Antibody Fv variants against a Paenibacillus KTSC domain-containing protein

Target, the KTSC domain-containing protein: MLVPVESKQIAFCSYNEGESSLYLYYHTGDVAIFSSIGKTDYQSIIDSPNRYDTLMMIMKKSHTCAEIDPNFPELRMD

Starting heavy (HC) and light (LC) chains, each numbered sequentially: VH: EVQLVESGGGLVKPGGSLKLSCAASGFTFSDYGMSWVRQTPEKRLEWVAMINSSGSSIYYPDSVKGRFTISRDNAKNTLYLQMSSLRSEDTAMYYCARDLVIFLFQYWGQGTLVTVSA VL: DIQMTQSPASQSASLGESVTITCLASQTTNGLIAWYQQKPGKSPQLLIYAVDQLEDGVPSRFSGSGSGTKFSFKISSLQAEDFVSYYCQQGDLDSATFGGGTKLEIK

Here is the predicted structure of the unmutated complex.
Amino acid sequence: MLVPVESKQIAFCSYNEGESSLYLYYHTGDVAIFSSIGKTDYQSIIDSPNRYDTLMMIMKKSHTCAEIDPNFPELRMD
Amino acid sequence: EVQLVESGGGLVKPGGSLKLSCAASGFTFSDYGMSWVRQTPEKRLEWVAMINSSGSSIYYPDSVKGRFTISRDNAKNTLYLQMSSLRSEDTAMYYCARDLVIFLFQYWGQGTLVTVSA
Amino acid sequence: DIQMTQSPASQSASLGESVTITCLASQTTNGLIAWYQQKPGKSPQLLIYAVDQLEDGVPSRFSGSGSGTKFSFKISSLQAEDFVSYYCQQGDLDSATFGGGTKLEIK
């Protein structure tokens, strides 16, 4: 089941419980697959009022945000 | 508004070649995956090619693999379909589509007709 | 590739009735399920994506449901403009297939 993610790059996510895999569907036509994602972490994403931010927080455990969204906001240059 | 305008269709003999174009406007073309979908005279819809935004990922069904080549020129906002070794079963209306995500065809052009006959 | 078997191929109905169109996938899907409407002489138009999500501007009398291998598309309270053709479509990660279509005709 596809769940909307409110961002410019990532349109939807889905979860395969048998594989413990998170699927990210991009408007670019790309699909990214991340293994070893617990169901509890996936549930946190879909229950969140800001799914993109929660997705990024959970992915920081084992991945970089640039692997998931290459347009992840850069640090401000002050 | 999103606009997709196909061109390049026509009559071609079996074994021949044809190149289709799709001019895109009303959106940032380089941010989206694109597809070609055809509709046969029997009204069956068939997906025939997909290309991601950068052009690094390309997919074809077995029915056209090795004969059709999808490409894009992001500087010109144009999608292409090079068809070769054409067969009578390739006769169809060919639509350009902007994908919502891979294989979800959100916006479609008006189509360009390809007729393959002796 | 996942094959989509769409039924019925044609259906007659009256204004104000409800109809249901079914698509069966040859194997379990990942939820890349869409339903398209096609008016005569026009290109297909996306109505429903992700099984049950209505595209913007689509009237609420259209709905989608299903899981696994069986997917349904329902039109409640049929209007005159609804008597056209409908297609289901399923995407895999490397391919997409359409159902054979359903022509809806006014009784």
């Amino acid at each position: 089941m596809l769940v909307p993610v409110e961002s410019k790059q990532i349109a939807f996510c889905s979860y395969n419980e048998g594989e413990s895999s998170l699927y990210l569907y991009y408007h670019t036509g790309d699909v990214a697959i991340f293994s070893s994602i617990g169901k509890t972490d996936y549930q946190s994403i879909i229950d969140s009022p800001n799914r993109y931010d929660t997705l990024m927080m959970i992915m920081k455990k084992s991945h970089t945000c640039a692997e998931i969204d290459p347009n992840f906001p850069e640090l401000r240059m002050d | 508004e999103v606009q997709l305008v196909e061109s390049g269709g026509g009559l071609v003999k079996p074994g021949g070649s044809l190149k289709l174009s799709c001019a895109a406007s009303g959106f940032t073309f380089s941010d989206y995956g694109m597809s070609w979908v055809r509709q046969t005279p029997e009204k069956r819809l068939e997906w025939v090619a997909m290309i991601n935004s950068s052009g690094s990922s390309i997919y074809y069904p077995d029915s056209v693999k090795g004969r059709f080549t999808i490409s894009r020129d992001n500087a010109k906002n144009t999608l292409y379909l090079q068809m070769s070794s054409l067969r009578s079963e390739d006769t169809a209306m060919y639509y350009c589509a902007r994908d919502l995500v891979i294989f979800l065809f959100q916006y479609w052009g008006q189509g360009t007709l390809v007729t393959v006959s002796a | 590739d996942i094959q989509m078997t769409q039924s019925p191929a044609s259906q007659s109905a009256s204004l104000g009735e409800s109809v249901t169109i079914t698509c069966l996938a040859s194997q379990t899907t990942n939820g890349l399920i869409a339903w398209y409407q096609q008016k005569p002489g026009k290109s297909p138009q996306l109505l429903i994506y992700a099984v049950d999500q209505l595209e913007d501007g689509v009237p609420s009398r259209f709905s989608g449901s299903g899981s696994g291998t069986k997917f349904s598309f329902k039109i409640s309270s049929l209007q005159a403009e609804d008597f056209v053709s409908y297609y289901c479509q399923q995407g895999d990660l490397d391919s997409a297939t359409f159902g054979g279509g359903t022509k809806l005709e006014i009784k």

Every structure and binding effect here comes from computation, with nothing measured at the bench.

Mutant 1. We make HC p.Gly33Thr in CDR-H1 and HC p.Asp99Leu in CDR-H3, and predicted affinity falls far below the starting design, our reference. HC Gly33 forms backbone hydrogen bonds with the target's loop residues His27 and Thr28. Threonine presses against target Thr28 and Gly29 but keeps only the His27 bond, and neighboring binder residues lose their packing on target Gly29 and Tyr26. HC position 99 only grazes His27 either way, so I suspect crowding at HC position 33.

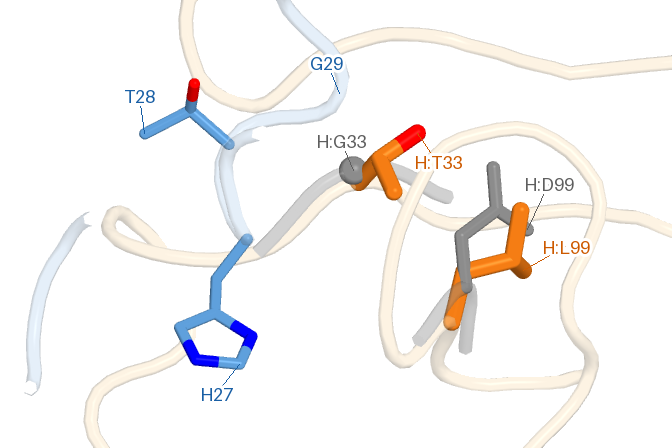
HC p.Gly33Thr and HC p.Asp99Leu beside target His27, Thr28 and Gly29, with old side chains gray, new ones orange and target residues blue. Each close-up shows one of several predicted models, with close polar atoms joined by dashes; the discussion ignores those that don't recur across predictions.

Mutant 2. With HC p.Gly33Asn, HC p.Asn52Tyr and HC p.Val101Trp, the design ranks much lower. In the reference, HC Asn52 of CDR-H2 hydrogen-bonds to target Asp30, and HC Val101 of CDR-H3 lies against target Phe12, Tyr25 and Tyr26. The mutant has no reliable docked structure. All three residues grow, so a poor fit is plausible, but we cannot single one out.

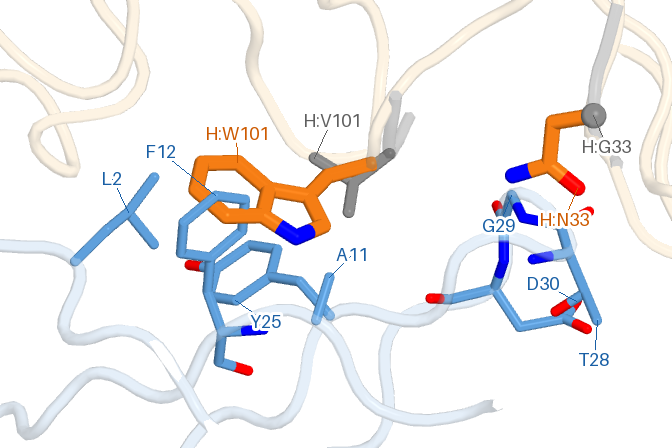
HC p.Val101Trp and HC p.Gly33Asn, laid onto the reference pose near target Phe12, Tyr25, Thr28 and Gly29.

Mutant 3. Combining HC p.Asp31Tyr, LC p.Leu32Ile and LC p.Ala50Arg is predicted to be very harmful. HC Asp31 is peripheral, while LC Leu32 in CDR-L1 and LC Ala50 in CDR-L2 both rest on target Leu2. A long, charged arginine may suit that nonpolar spot badly, although the new pose is too uncertain to tell.

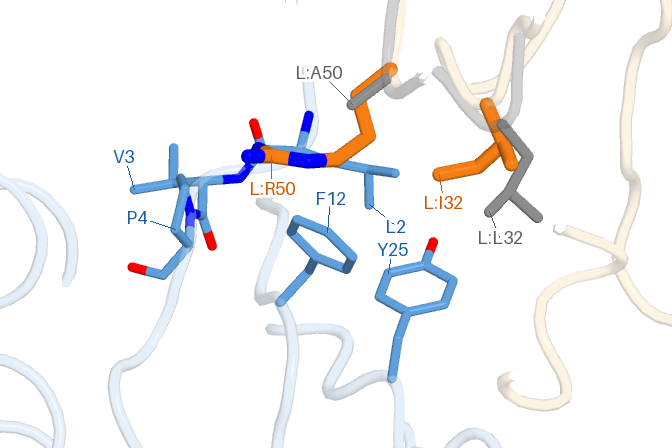
LC p.Ala50Arg and LC p.Leu32Ile, laid onto the reference pose near target Leu2, Pro4, Phe12 and Tyr25.

Mutant 4. Next come HC p.Asn52Ser, HC p.Ser53His and LC p.Asn30Leu, and we expect a much weaker binder. The pose shifts, and the shorter serine at HC position 52 loses both the hydrogen bond to target Asp30 and the packing on Gly29. HC His53 retains the backbone bond to target Thr28, and LC position 30 stays marginal. The missing Asp30 bond is my likeliest explanation.

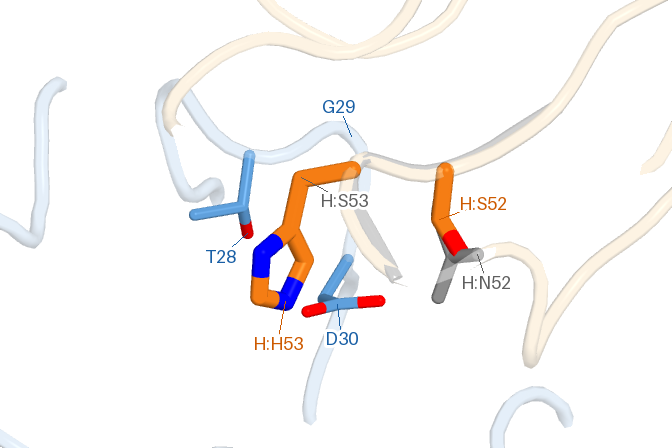
HC p.Asn52Ser and HC p.Ser53His near target Thr28, Gly29 and Asp30, with the old binder laid onto the new pose.

Mutant 5. HC p.Ser53Tyr with LC p.Asn30Asp is predicted to be harmless, with no real gain, so the reference stands. Tyrosine packs on target Thr28 and bonds to its backbone just as serine does. A bond between main chains can tolerate a different side chain if there is room. LC Asp30 merely brushes target Met1 and Leu2.

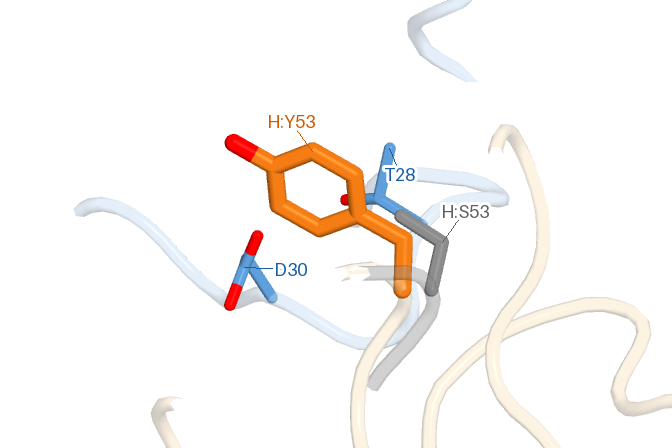
HC p.Ser53Tyr beside target Thr28 and Asp30.

Mutant 6. When we pair HC p.Asp31Glu with HC p.Gly33Tyr, predicted affinity falls steeply. No trustworthy pose emerges. Lengthening a peripheral acid seems mild, whereas tyrosine puts a whole ring where glycine meets the backbone of target His27 and Thr28. Like threonine and asparagine before it, it may keep the backbones from pairing properly.

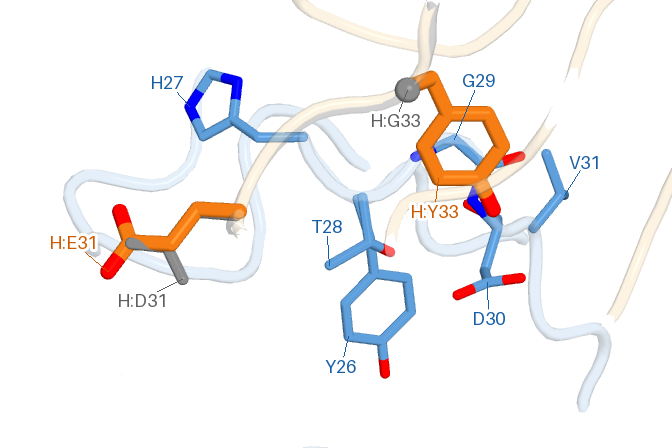
HC p.Gly33Tyr and HC p.Asp31Glu, laid onto the reference pose along target Tyr26 through Val31.

Mutant 7. This one carries HC p.Asn52Gln, HC p.Leu104Phe and LC p.Gly31Val, and it ranks far lower. In the reference, HC Leu104 has no consistent target contact and LC Gly31 hardly reaches target Leu2. Glutamine keeps the amide of HC Asn52, but its extra carbon could misplace the bond to target Asp30. Without a dependable pose, that remains a guess.

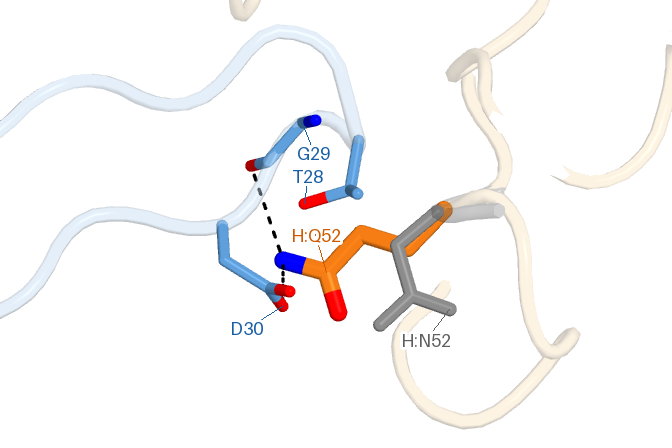
HC p.Asn52Gln near target Thr28, Gly29 and Asp30.

Mutant 8. For LC p.Tyr49Lys in the framework and LC p.Gln53Asn in CDR-L2, predicted affinity rises, and this becomes the reference. Lysine packs on target Phe12 as tyrosine does, presumably through its hydrocarbon stem, and LC Asn53 just reaches target Pro4. HC Leu100 gains packing on target His27 and HC Leu104 on Phe12, while LC Ala50 leaves Leu2. Perhaps the substitutions let CDR-H3 settle closer.

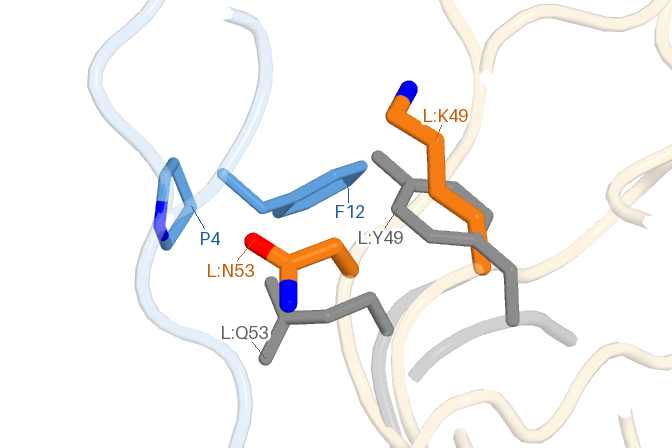
LC p.Tyr49Lys and LC p.Gln53Asn beside target Pro4 and Phe12.

Mutant 9. Adding HC p.Tyr32Ile and HC p.Asn52Ser gives a much lower predicted affinity. Isoleucine loses the tyrosine ring's packing on target His27, and serine again fails to hydrogen-bond to target Asp30. Either loss could matter, though the second echoes mutant 4 and suggests that asparagine has the reach this contact needs.

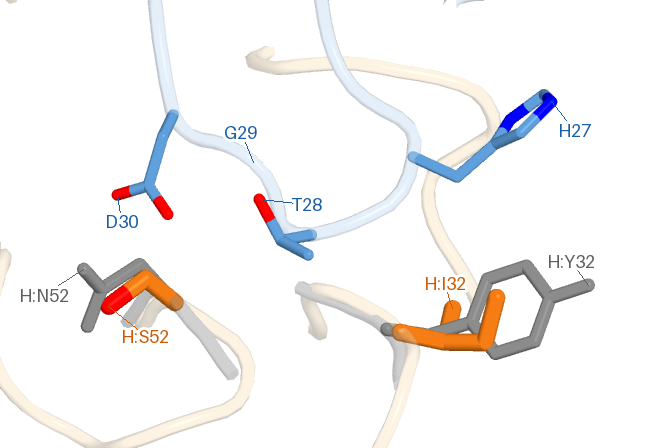
HC p.Asn52Ser and HC p.Tyr32Ile along target His27 through Asp30.

Mutant 10. HC p.Ile102Phe together with LC p.Leu93Val is expected to make a far weaker binder. In the reference, HC Ile102 in CDR-H3 sits on target Gly29, and LC Leu93 in CDR-L3 on Val31, both on a strand. The mutant cannot be placed with confidence. Both replacements are hydrophobic, so shape may be the trouble: one is bulkier, the other shorter.

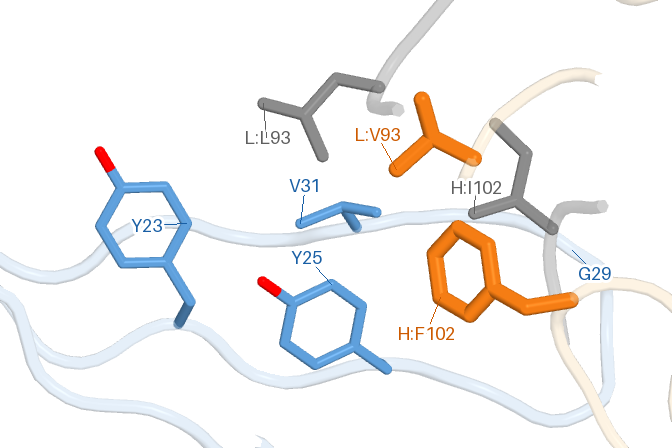
HC p.Ile102Phe and LC p.Leu93Val near target Tyr23, Tyr25, Gly29 and Val31.

Mutant 11. In CDR-H3, HC p.Leu100Ser plus HC p.Ile102His is predicted to be strongly harmful. Serine keeps the backbone bond to target His27 but gives up packing on Phe12 and His27, and HC Leu104 also leaves Phe12. Histidine hydrogen-bonds to the backbone of target Gly29 and touches Val31. That new bond apparently cannot repay the lost nonpolar contact.

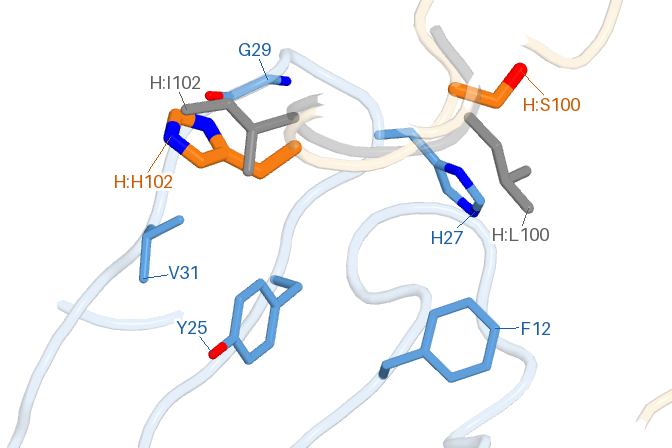
HC p.Ile102His and HC p.Leu100Ser among target Phe12, Tyr25, His27, Gly29 and Val31.

Mutant 12. With HC p.Asp99Asn and HC p.Leu100Tyr, the design ranks higher, and we carry both forward. Tyrosine preserves leucine's contacts with target Phe12 and His27 and extends to Ala11. HC Ile102 trades target Gly29 for Val31, and HC Leu104 loses Phe12. The broader ring plausibly covers this patch better, though removing the charge at HC position 99, which still only skims His27, may contribute.

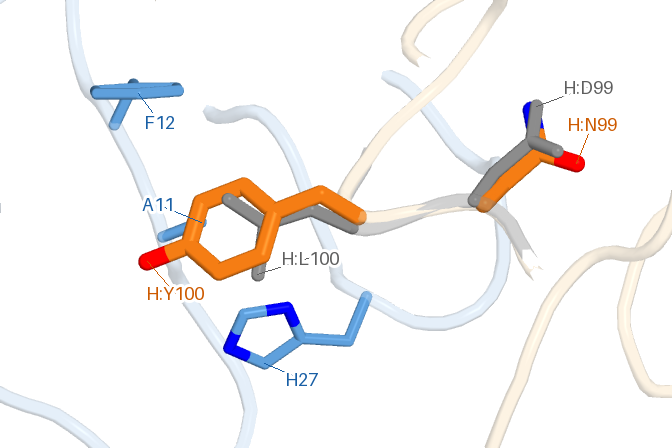
HC p.Leu100Tyr and HC p.Asp99Asn beside target Ala11, Phe12 and His27.

Mutant 13. We now introduce HC p.Tyr32Ser, HC p.Val101Ser and LC p.Leu32Ser, which together are predicted to be helpful and give us a new reference. Each serine packs less: HC position 32 loosens from target His27, LC position 32 from Leu2, and HC position 101 keeps Phe12 but drops Tyr25, which HC Ile102 also leaves. Meanwhile, HC Leu104 returns to target Phe12, and LC Asn30 gains a backbone bond with Met1. Smaller residues may allow better seating, but the contacts only partly explain the gain.

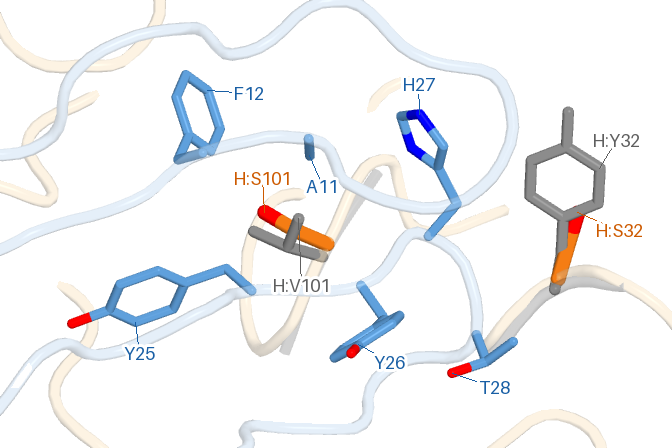
HC p.Val101Ser and HC p.Tyr32Ser near target Phe12, Tyr25, His27 and Thr28.

Mutant 14. After HC p.Asp31Ser and LC p.Gly31Trp, predicted affinity is far lower. Tryptophan adds packing on target Leu2, as does LC Ser32, and HC Asn52 gains packing on Gly29. HC position 31 remains marginal. These contacts do not explain the fall. Valine in place of LC Gly31 also accompanies a large drop in mutant 7, so the loop may need glycine's flexibility.

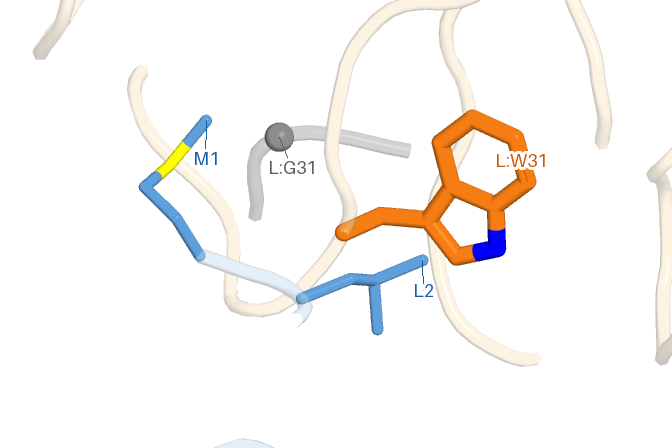
LC p.Gly31Trp beside target Met1 and Leu2.

Mutant 15. HC p.Ser57Lys and LC p.Asn30Arg leave predicted affinity about level, and neither is kept. Lysine turns a faint contact with target Asp30 into a salt bridge. Arginine gives up the Met1 backbone bond for a salt bridge with target Glu19 and hydrogen bonds to Tyr23 and Tyr25. HC Ile102 and LC Leu93 also pick up Tyr25. The cost of taking charged groups out of water may cancel these gains.

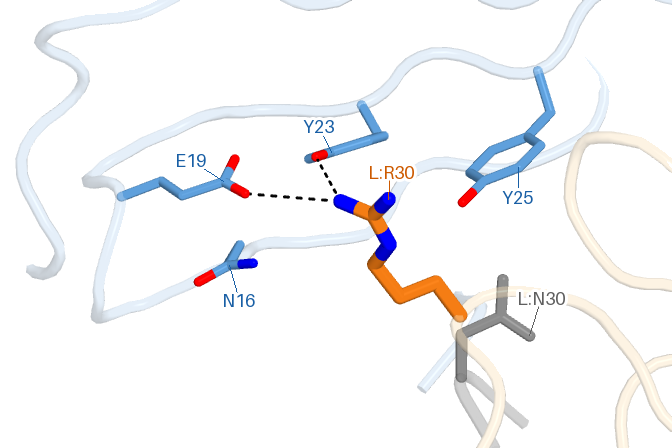
LC p.Asn30Arg near target Asn16, Glu19, Tyr23 and Tyr25.

Mutant 16. With HC p.Asn99Leu and HC p.Tyr100Phe, the design ranks about the same, and the reference is unchanged. Phenylalanine reproduces tyrosine's contacts with target Ala11, Phe12 and His27, so the hydroxyl looks dispensable. HC Met50 loses its packing on target Gly29. Leucine at HC position 99 makes only glancing contacts, and its tolerance here strengthens our suspicion of HC Thr33 in mutant 1.

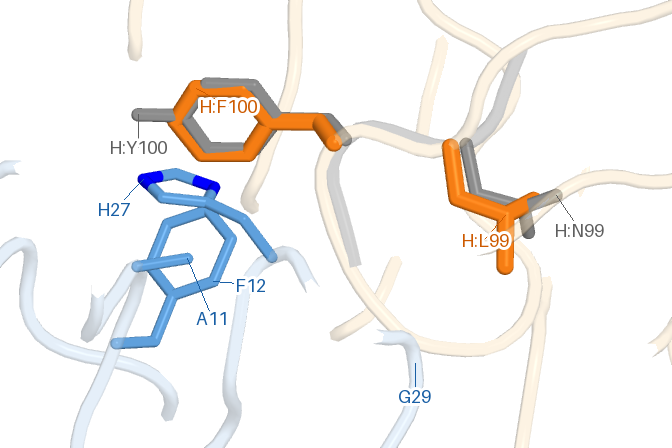
HC p.Tyr100Phe and HC p.Asn99Leu near target Ala11, Phe12, His27 and Gly29.

The best design overall is mutant 13, which ranks far above the start and has a confidently predicted interface. It carries HC p.Tyr32Ser, p.Asp99Asn, p.Leu100Tyr and p.Val101Ser, along with LC p.Leu32Ser, p.Tyr49Lys and p.Gln53Asn.

Its sequence is: VH: EVQLVESGGGLVKPGGSLKLSCAASGFTFSDSGMSWVRQTPEKRLEWVAMINSSGSSIYYPDSVKGRFTISRDNAKNTLYLQMSSLRSEDTAMYYCARNYSIFLFQYWGQGTLVTVSA VL: DIQMTQSPASQSASLGESVTITCLASQTTNGSIAWYQQKPGKSPQLLIKAVDNLEDGVPSRFSGSGSGTKFSFKISSLQAEDFVSYYCQQGDLDSATFGGGTKLEIK

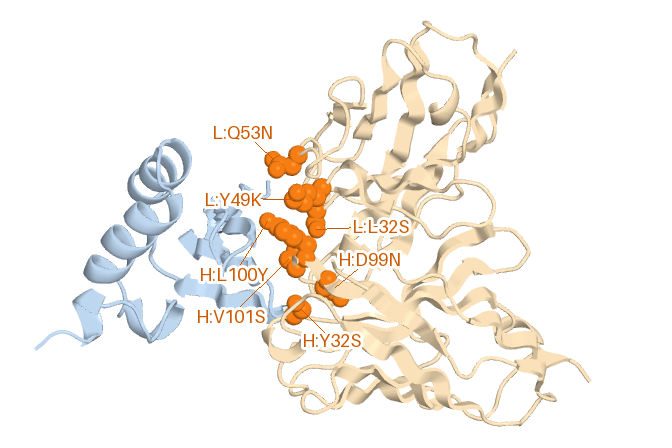
The whole final complex, with the target pale blue, the binder pale orange and side chains that differ from the start as orange spheres.

So what does this target want? Along its His27 to Asp30 stretch, the predictions favor close backbone pairing and a well-placed amide: glycine at HC position 33, a backbone bond from HC position 53, where serine or tyrosine serves, and HC Asn52 reaching Asp30. HC Met50 covers target Gly29.

Around target Phe12, they favor an aromatic ring at HC position 100 that also spans Ala11 and His27, supported by HC Ser101, HC Leu104, LC Lys49 and LC Ala50. At target Val31, they favor the aliphatic pair HC Ile102 and LC Leu93. Near the target's N-terminus, LC Asn30 bonds to the Met1 backbone and LC Ala50 packs on Leu2, while small serines do well as a set at position 32 of both chains and HC position 101.

The predictions argue against enlarging HC Gly33 or LC Gly31, replacing HC Asn52, shrinking HC position 100 to serine, or putting a ring at HC position 102, although each of these is tested only alongside other substitutions. They also give little reason to chase contacts for their own sake, since extra salt bridges bring no predicted gain and a design with trimmed side chains ranks highest.